Scientist: The target is dynein regulatory complex subunit 2: MGPKKKGKKSGKLSKMTEEERLAYEEQKNLAEEELKKKKEDMLTQFFKAKEERATKFNINKLNHQWRNIMREKQIQGTEEGPGNSESDIERIVDRKDATIKSLAKDLQEADEQYSMALRAHLQNVDGLIDQQKLRIQSLQQEYEEEMEVIHEEFDTERAIMIGPA

The starting minibinder is: SDEEEFYREIINGLIKIIENQAKLLKKMIENGFDKELIRDLAELLELYIQFALFVMEFSGVYDERDYRKAKKLLKEVEEILS

Co-folded model of the target and the binder:
């Protein structure tokens, strides 16, 4: 009767399956880490570019030009009547000016809210990646322990076969 | 999934920003605003559109109609900047 191949064969197939699972999990974790890095680089580049371009765009200059343009257009529309008071024109310009101010304010508020939401999401992804790293380390330890057990079994069988001493 | 819902909210927020900036840019052009001021807003709008397209492509969570609208608008903004 040969060695007990059936029991060892079953144990090796189970360990080979576990090795394949560990390799799959490691590859999955590496892919997730690469994805996280791409997200971070993208957001870093976006926020840097946004700050540069937002600094160039002068909302105060926009509001000043808009008010002057609306004042000039209102004067043209009523110029045929002398005696339009400056306070009446100013009141009309103030009402029309609110549309541009509202759009500019919505832009600033939405941008701030959006940036905060993106930053919060990245912080949550960081936590998930750290947990995956710890899990991979634990699985690697288990694999190394199982391989040591296999190695000891083979050394024991080898010593029996050689018949030593 | 929570991640899918998060990207959908991000994309919808970006679309709102883009629509507001495009509306403002159009009003500035129609009313003869200073060319440098128009260009500065157009450059900012271009960046937001490019980012929205990137998030859509990266996440895969988007309406095809929104994607095509963003691509069309990017082309229009690039013409203003050229």

All structures and outcomes here are computed predictions, untested by experiment.

In the first trial, binder Leu44, which rests against target Arg53 and Ala54, becomes tyrosine. Would L44Y be an upgrade for binding?

Colleague: No, a predicted downgrade. The variant has no reliable pose, perhaps because the ring is too bulky here.

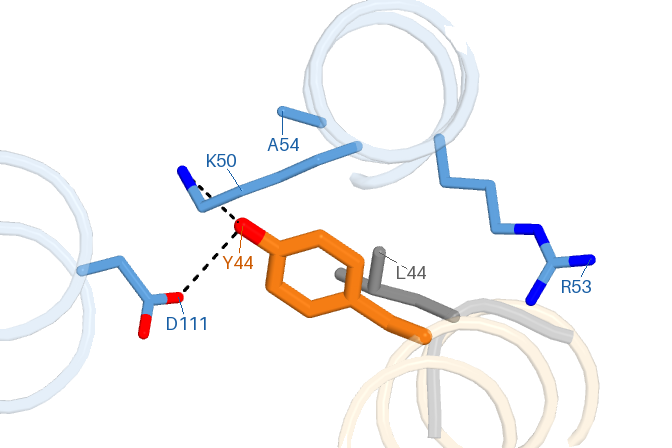
L44Y, with the old side chain gray, the new one orange, and target Lys50, Arg53, Ala54 and Asp111 blue. These views use one predicted model apiece and draw its polar contacts as dashes; the text goes by what most predictions agree on, which may be fewer bonds.

Scientist: At the same position, would L44F tighten or loosen the grip?

Colleague: Loosen it greatly, by prediction, again with no dependable pose. Both aromatics fare badly, suggesting trouble with size or shape rather than tyrosine's hydroxyl.

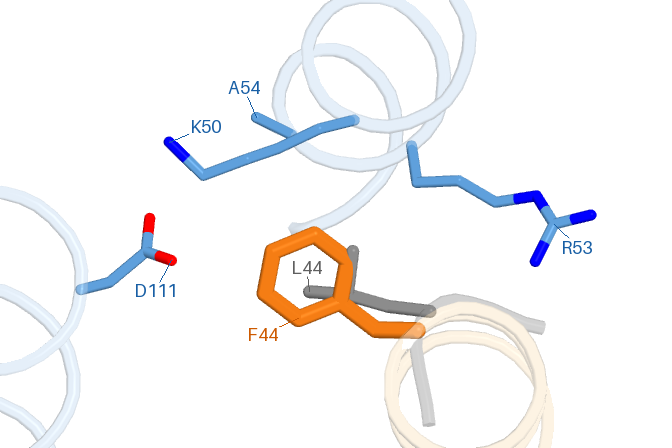
L44F beside target Lys50, Arg53, Ala54 and Asp111.

Scientist: Binder Glu46 forms a salt bridge with target Arg53. Is it true that E46D would impair recognition?

Colleague: Not true; predicted recognition stays steady. The shorter aspartate hardly reaches Arg53, so that bridge seems dispensable. Without a gain, glutamate stays.

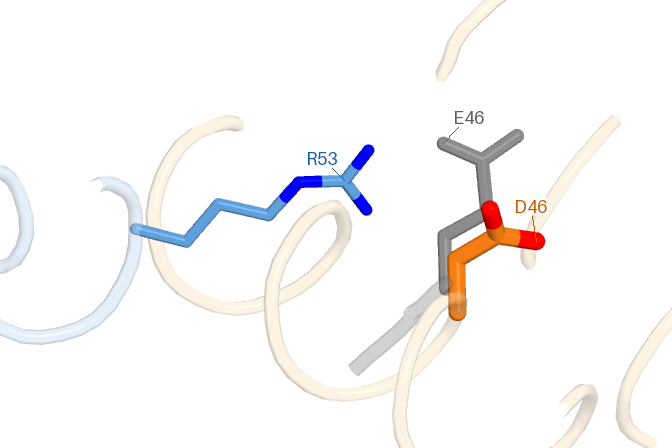
E46D beside target Arg53.

Scientist: Binder Met28 contacts target Leu62. Does pairing M28K with E46S, at that bridging position, enhance affinity over the running best?

Colleague: No, predicted affinity is greatly diminished, and the binder's placement is uncertain. A charge beside leucine may be costly, but neither substitution is tested alone.

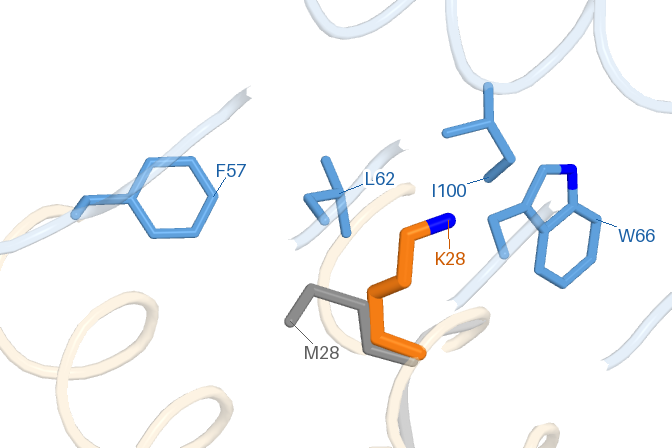
M28K laid onto the earlier pose, with target Phe57, Leu62, Trp66 and Ile100.

Scientist: Binder Leu41 lies against target Phe57. How should L41E rank against the running best?

Colleague: Far below it in predicted binding. No trustworthy pose emerges, probably because burying a carboxylate against a nonpolar ring strips away water without compensation.

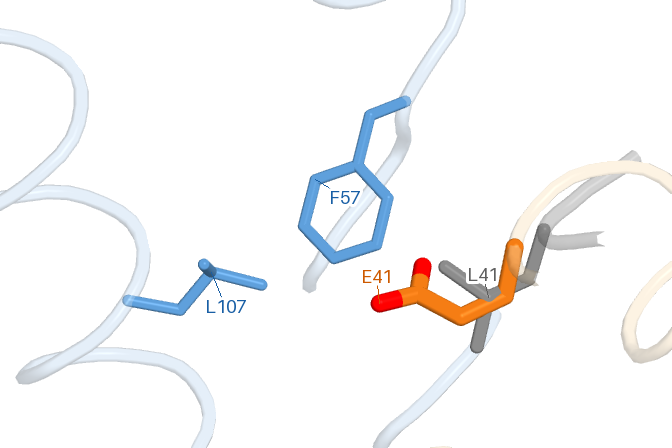
L41E beside target Phe57 and Leu107.

Scientist: Binder Phe51 touches target Leu43, Phe46, Tyr114 and Leu118. How does F51L, together with E46D opposite target Arg53, affect the bound state?

Colleague: The modelled bound state is destabilised. Binder Asp46 keeps the bridge here, while Leu51 reaches only target Phe46 and Tyr114. Since E46D alone is neutral, losing the broad ring is the likelier cause.

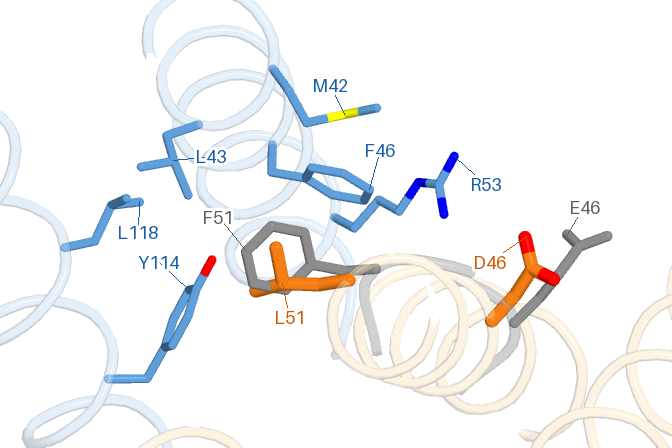
F51L and E46D with target Leu43, Phe46, Arg53, Tyr114 and Leu118.

Scientist: Back at binder Leu41, against target Phe57, suppose someone swaps in L41Y. An upgrade?

Colleague: No, more of a wash in the predictions. Tyrosine keeps the Phe57 contact, while packing elsewhere shifts. This site seems to tolerate bulk better than negative charge. The starting design remains the running best.

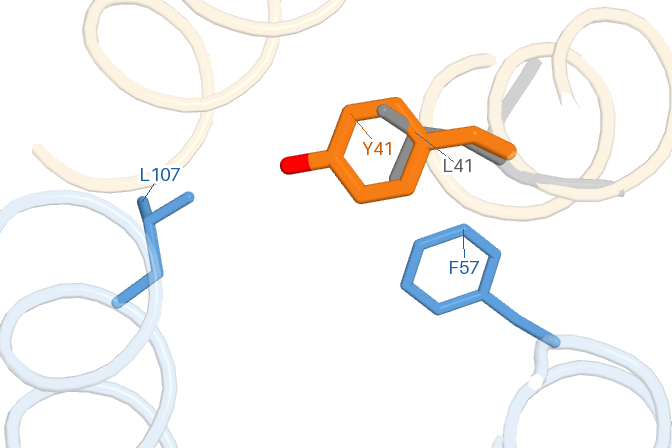
L41Y beside target Phe57 and Leu107.

Scientist: Leu14, in the binder's first helix, meets target Tyr114. Would L14P tighten or loosen the grip?

Colleague: Tighten it, the predictions say, so L14P is carried forward. Proline still meets Tyr114. Binder Phe6, Glu9 and Leu24 gain contacts with target Lys39, His121 and Leu103 respectively, though binder Phe51 loses some packing. Proline usually disrupts helices; here it might adjust the helix's fit.

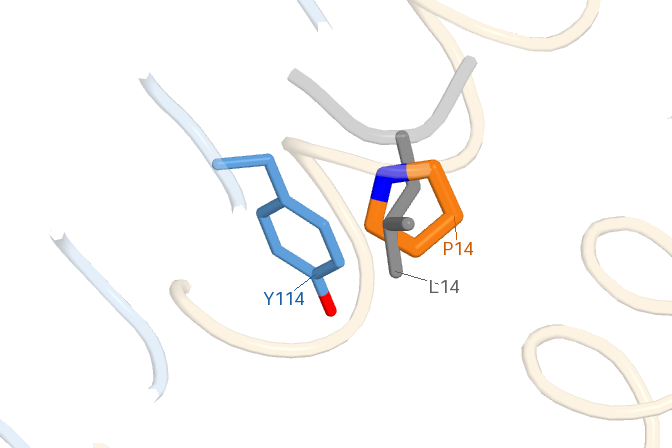
L14P beside target Tyr114.

Scientist: Binder Phe6 now leans on target Lys39 and His121. F6Q would impair recognition: true?

Colleague: True, predicted recognition is severely impaired, with no credible pose. In this version of the binder, the ring may help hold down that end of the helix.

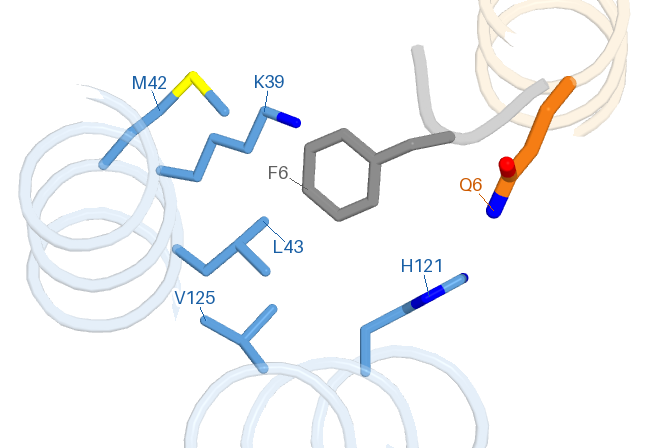
F6Q laid onto the earlier pose, with target Lys39, Met42, Leu43 and His121.

Scientist: Binder Ile10 touches target Leu43 and His121, with a backbone hydrogen bond to target Tyr114. Does I10Q show enhanced affinity?

Colleague: No, computed affinity is diminished. The pose shifts, glutamine only grazes target Ala117 and His121, and binder Glu9 loses its hydrogen bond. A polar side chain probably replaces isoleucine's nonpolar packing poorly.

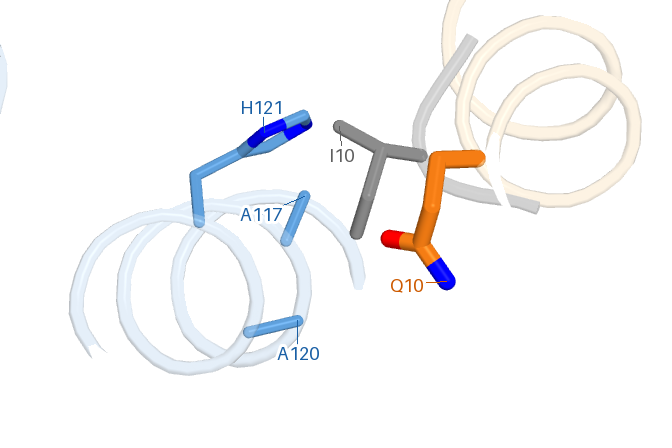
I10Q, with the old binder laid onto the new pose, near target Ala117, Ala120 and His121.

Scientist: Binder Tyr7 sits against target Lys39. Where does Y7D rank against the running best?

Colleague: Below it in predicted binding. Aspartate makes a salt bridge with Lys39, but the bond between binder Glu9 and target His121 disappears. The new charge pair may not repay the lost ring packing.

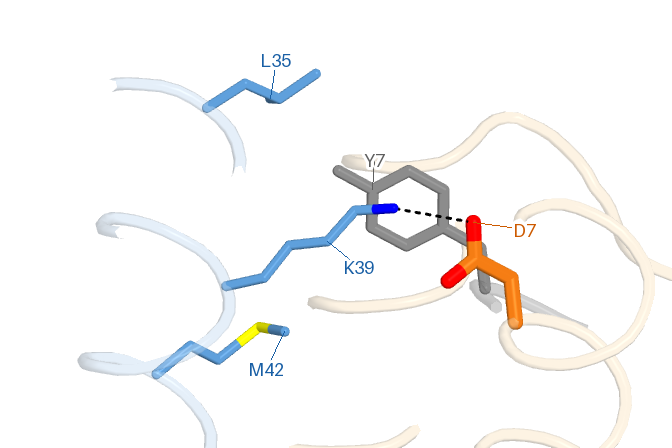
Y7D beside target Leu35, Lys39 and Met42.

Scientist: Binder Glu43 has a backbone hydrogen bond to target Arg53. How would you characterise the impact of E43L?

Colleague: The predicted bound state is essentially unaltered, and glutamate stays. The bond persists with leucine, plausibly because it doesn't depend on this side chain.

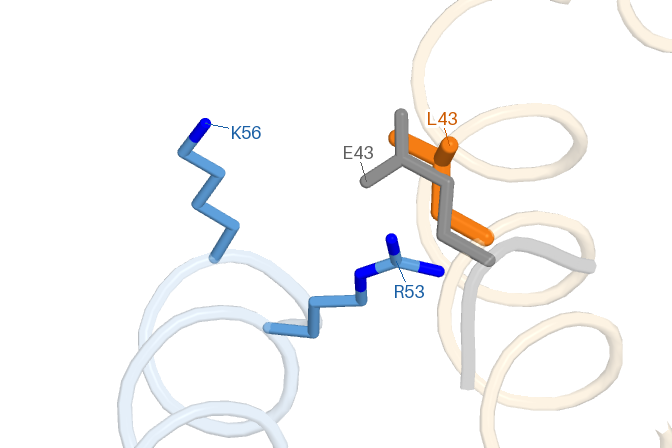
E43L beside target Arg53 and Lys56.

Scientist: Binder Asp40 rests on target Lys56 and Phe57. Would D40L be an upgrade?

Colleague: No, a large predicted downgrade, leaving no reliable pose. A small acidic residue may suit the nearby lysine in a way leucine cannot.

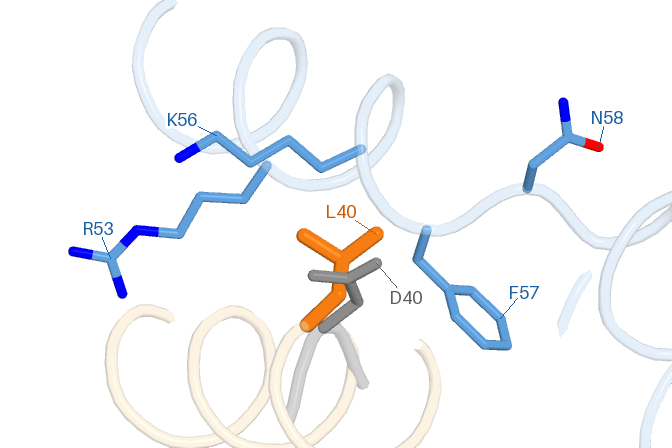
D40L laid onto the earlier pose, with target Arg53, Lys56, Phe57 and Asn58.

Scientist: Binder Asn20 just brushes target Asp106. Would N20I tighten or loosen the grip?

Colleague: It is expected to tighten it, and N20I joins the running best. Isoleucine nestles against target Leu103, Asp106 and Leu107, probably covering leucine surface that asparagine leaves unused.

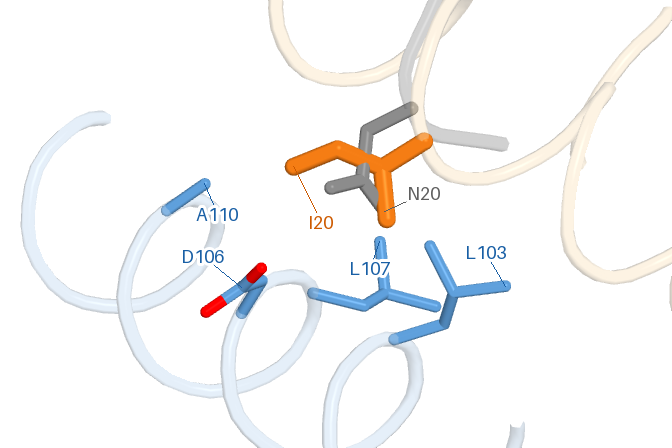
N20I beside target Leu103, Asp106, Leu107 and Ala110.

Scientist: Binder Phe6 contacts target Lys39 and His121, and binder Lys27 contacts target Thr99 and Ile100. F6Q with K27A would impair recognition: true?

Colleague: Not true; predicted recognition improves, and both are kept. Glutamine hydrogen-bonds to Lys39 and retains the His121 contact, while alanine scarcely reaches target Ile100 and Leu103. The contacts don't explain the reversal from F6Q alone. Both N20I and K27A differ from that trial, so no single substitution earns the credit.

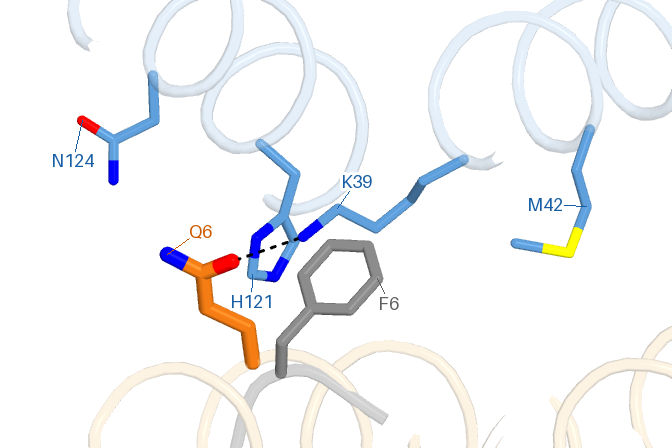
F6Q beside target Lys39, Met42, His121 and Asn124.

Scientist: Binder Phe54 lies on target Met42. Does F54L show enhanced affinity over the running best?

Colleague: No, predicted affinity is comparable, so phenylalanine stays. Leucine keeps the Met42 contact, suggesting that a smaller nonpolar side chain suffices.

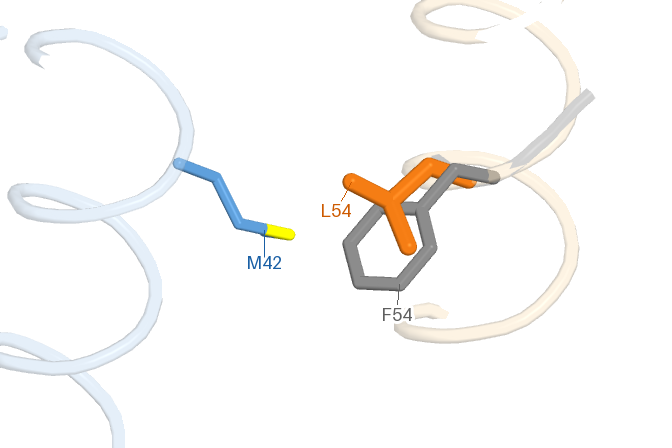
F54L beside target Met42.

Scientist: Which design is best overall?

Colleague: The one carrying F6Q, L14P, N20I and K27A. It is predicted to bind far better than the start, with a confidently modelled interface: SDEEEQYREIINGPIKIIEIQAKLLKAMIENGFDKELIRDLAELLELYIQFALFVMEFSGVYDERDYRKAKKLLKEVEEILS

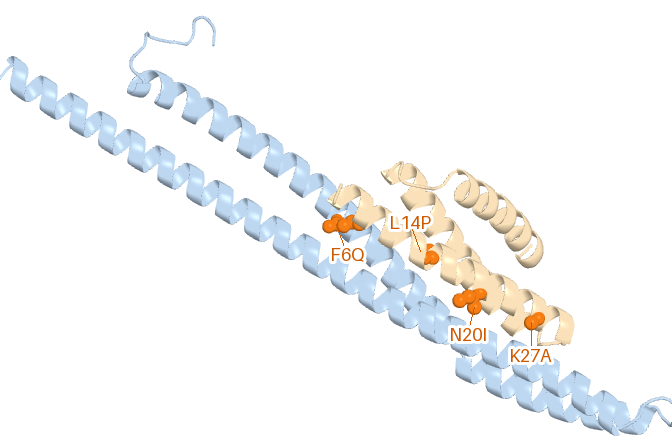
The final complex, with the target pale blue, the binder pale orange, and side chains that differ from the start as orange spheres.

Scientist: So what does this target want from a binder?

Colleague: The predictions favor a long, largely nonpolar face across two helices. On the binder's first helix, they favor Ile10 against target Leu43 and His121, Pro14 against target Tyr114, and a hydrophobic residue at position 20 against target Leu103 and Leu107. Beside target Lys39, binder Tyr7 is preferred to aspartate, while binder Gln6 is favored only in the design that also has Ile20 and Ala27.

On the second helix, they favor binder Asp40 beside target Lys56, leucine or tyrosine at binder position 41 against target Phe57, binder Leu44 against target Arg53, and binder Phe51 against target Leu43 and Phe46. Binder Phe33, Leu47 and Tyr48 also make broad contacts, though no trial probes them. Binder positions 43, 46 and 54 each tolerate the single substitution tried.

The predictions argue against aromatic rings at binder position 44, negative charge at 41, leucine at 40, glutamine at 10, and probably a smaller side chain at 51. They also favor retesting a substitution once the rest of the binder has changed.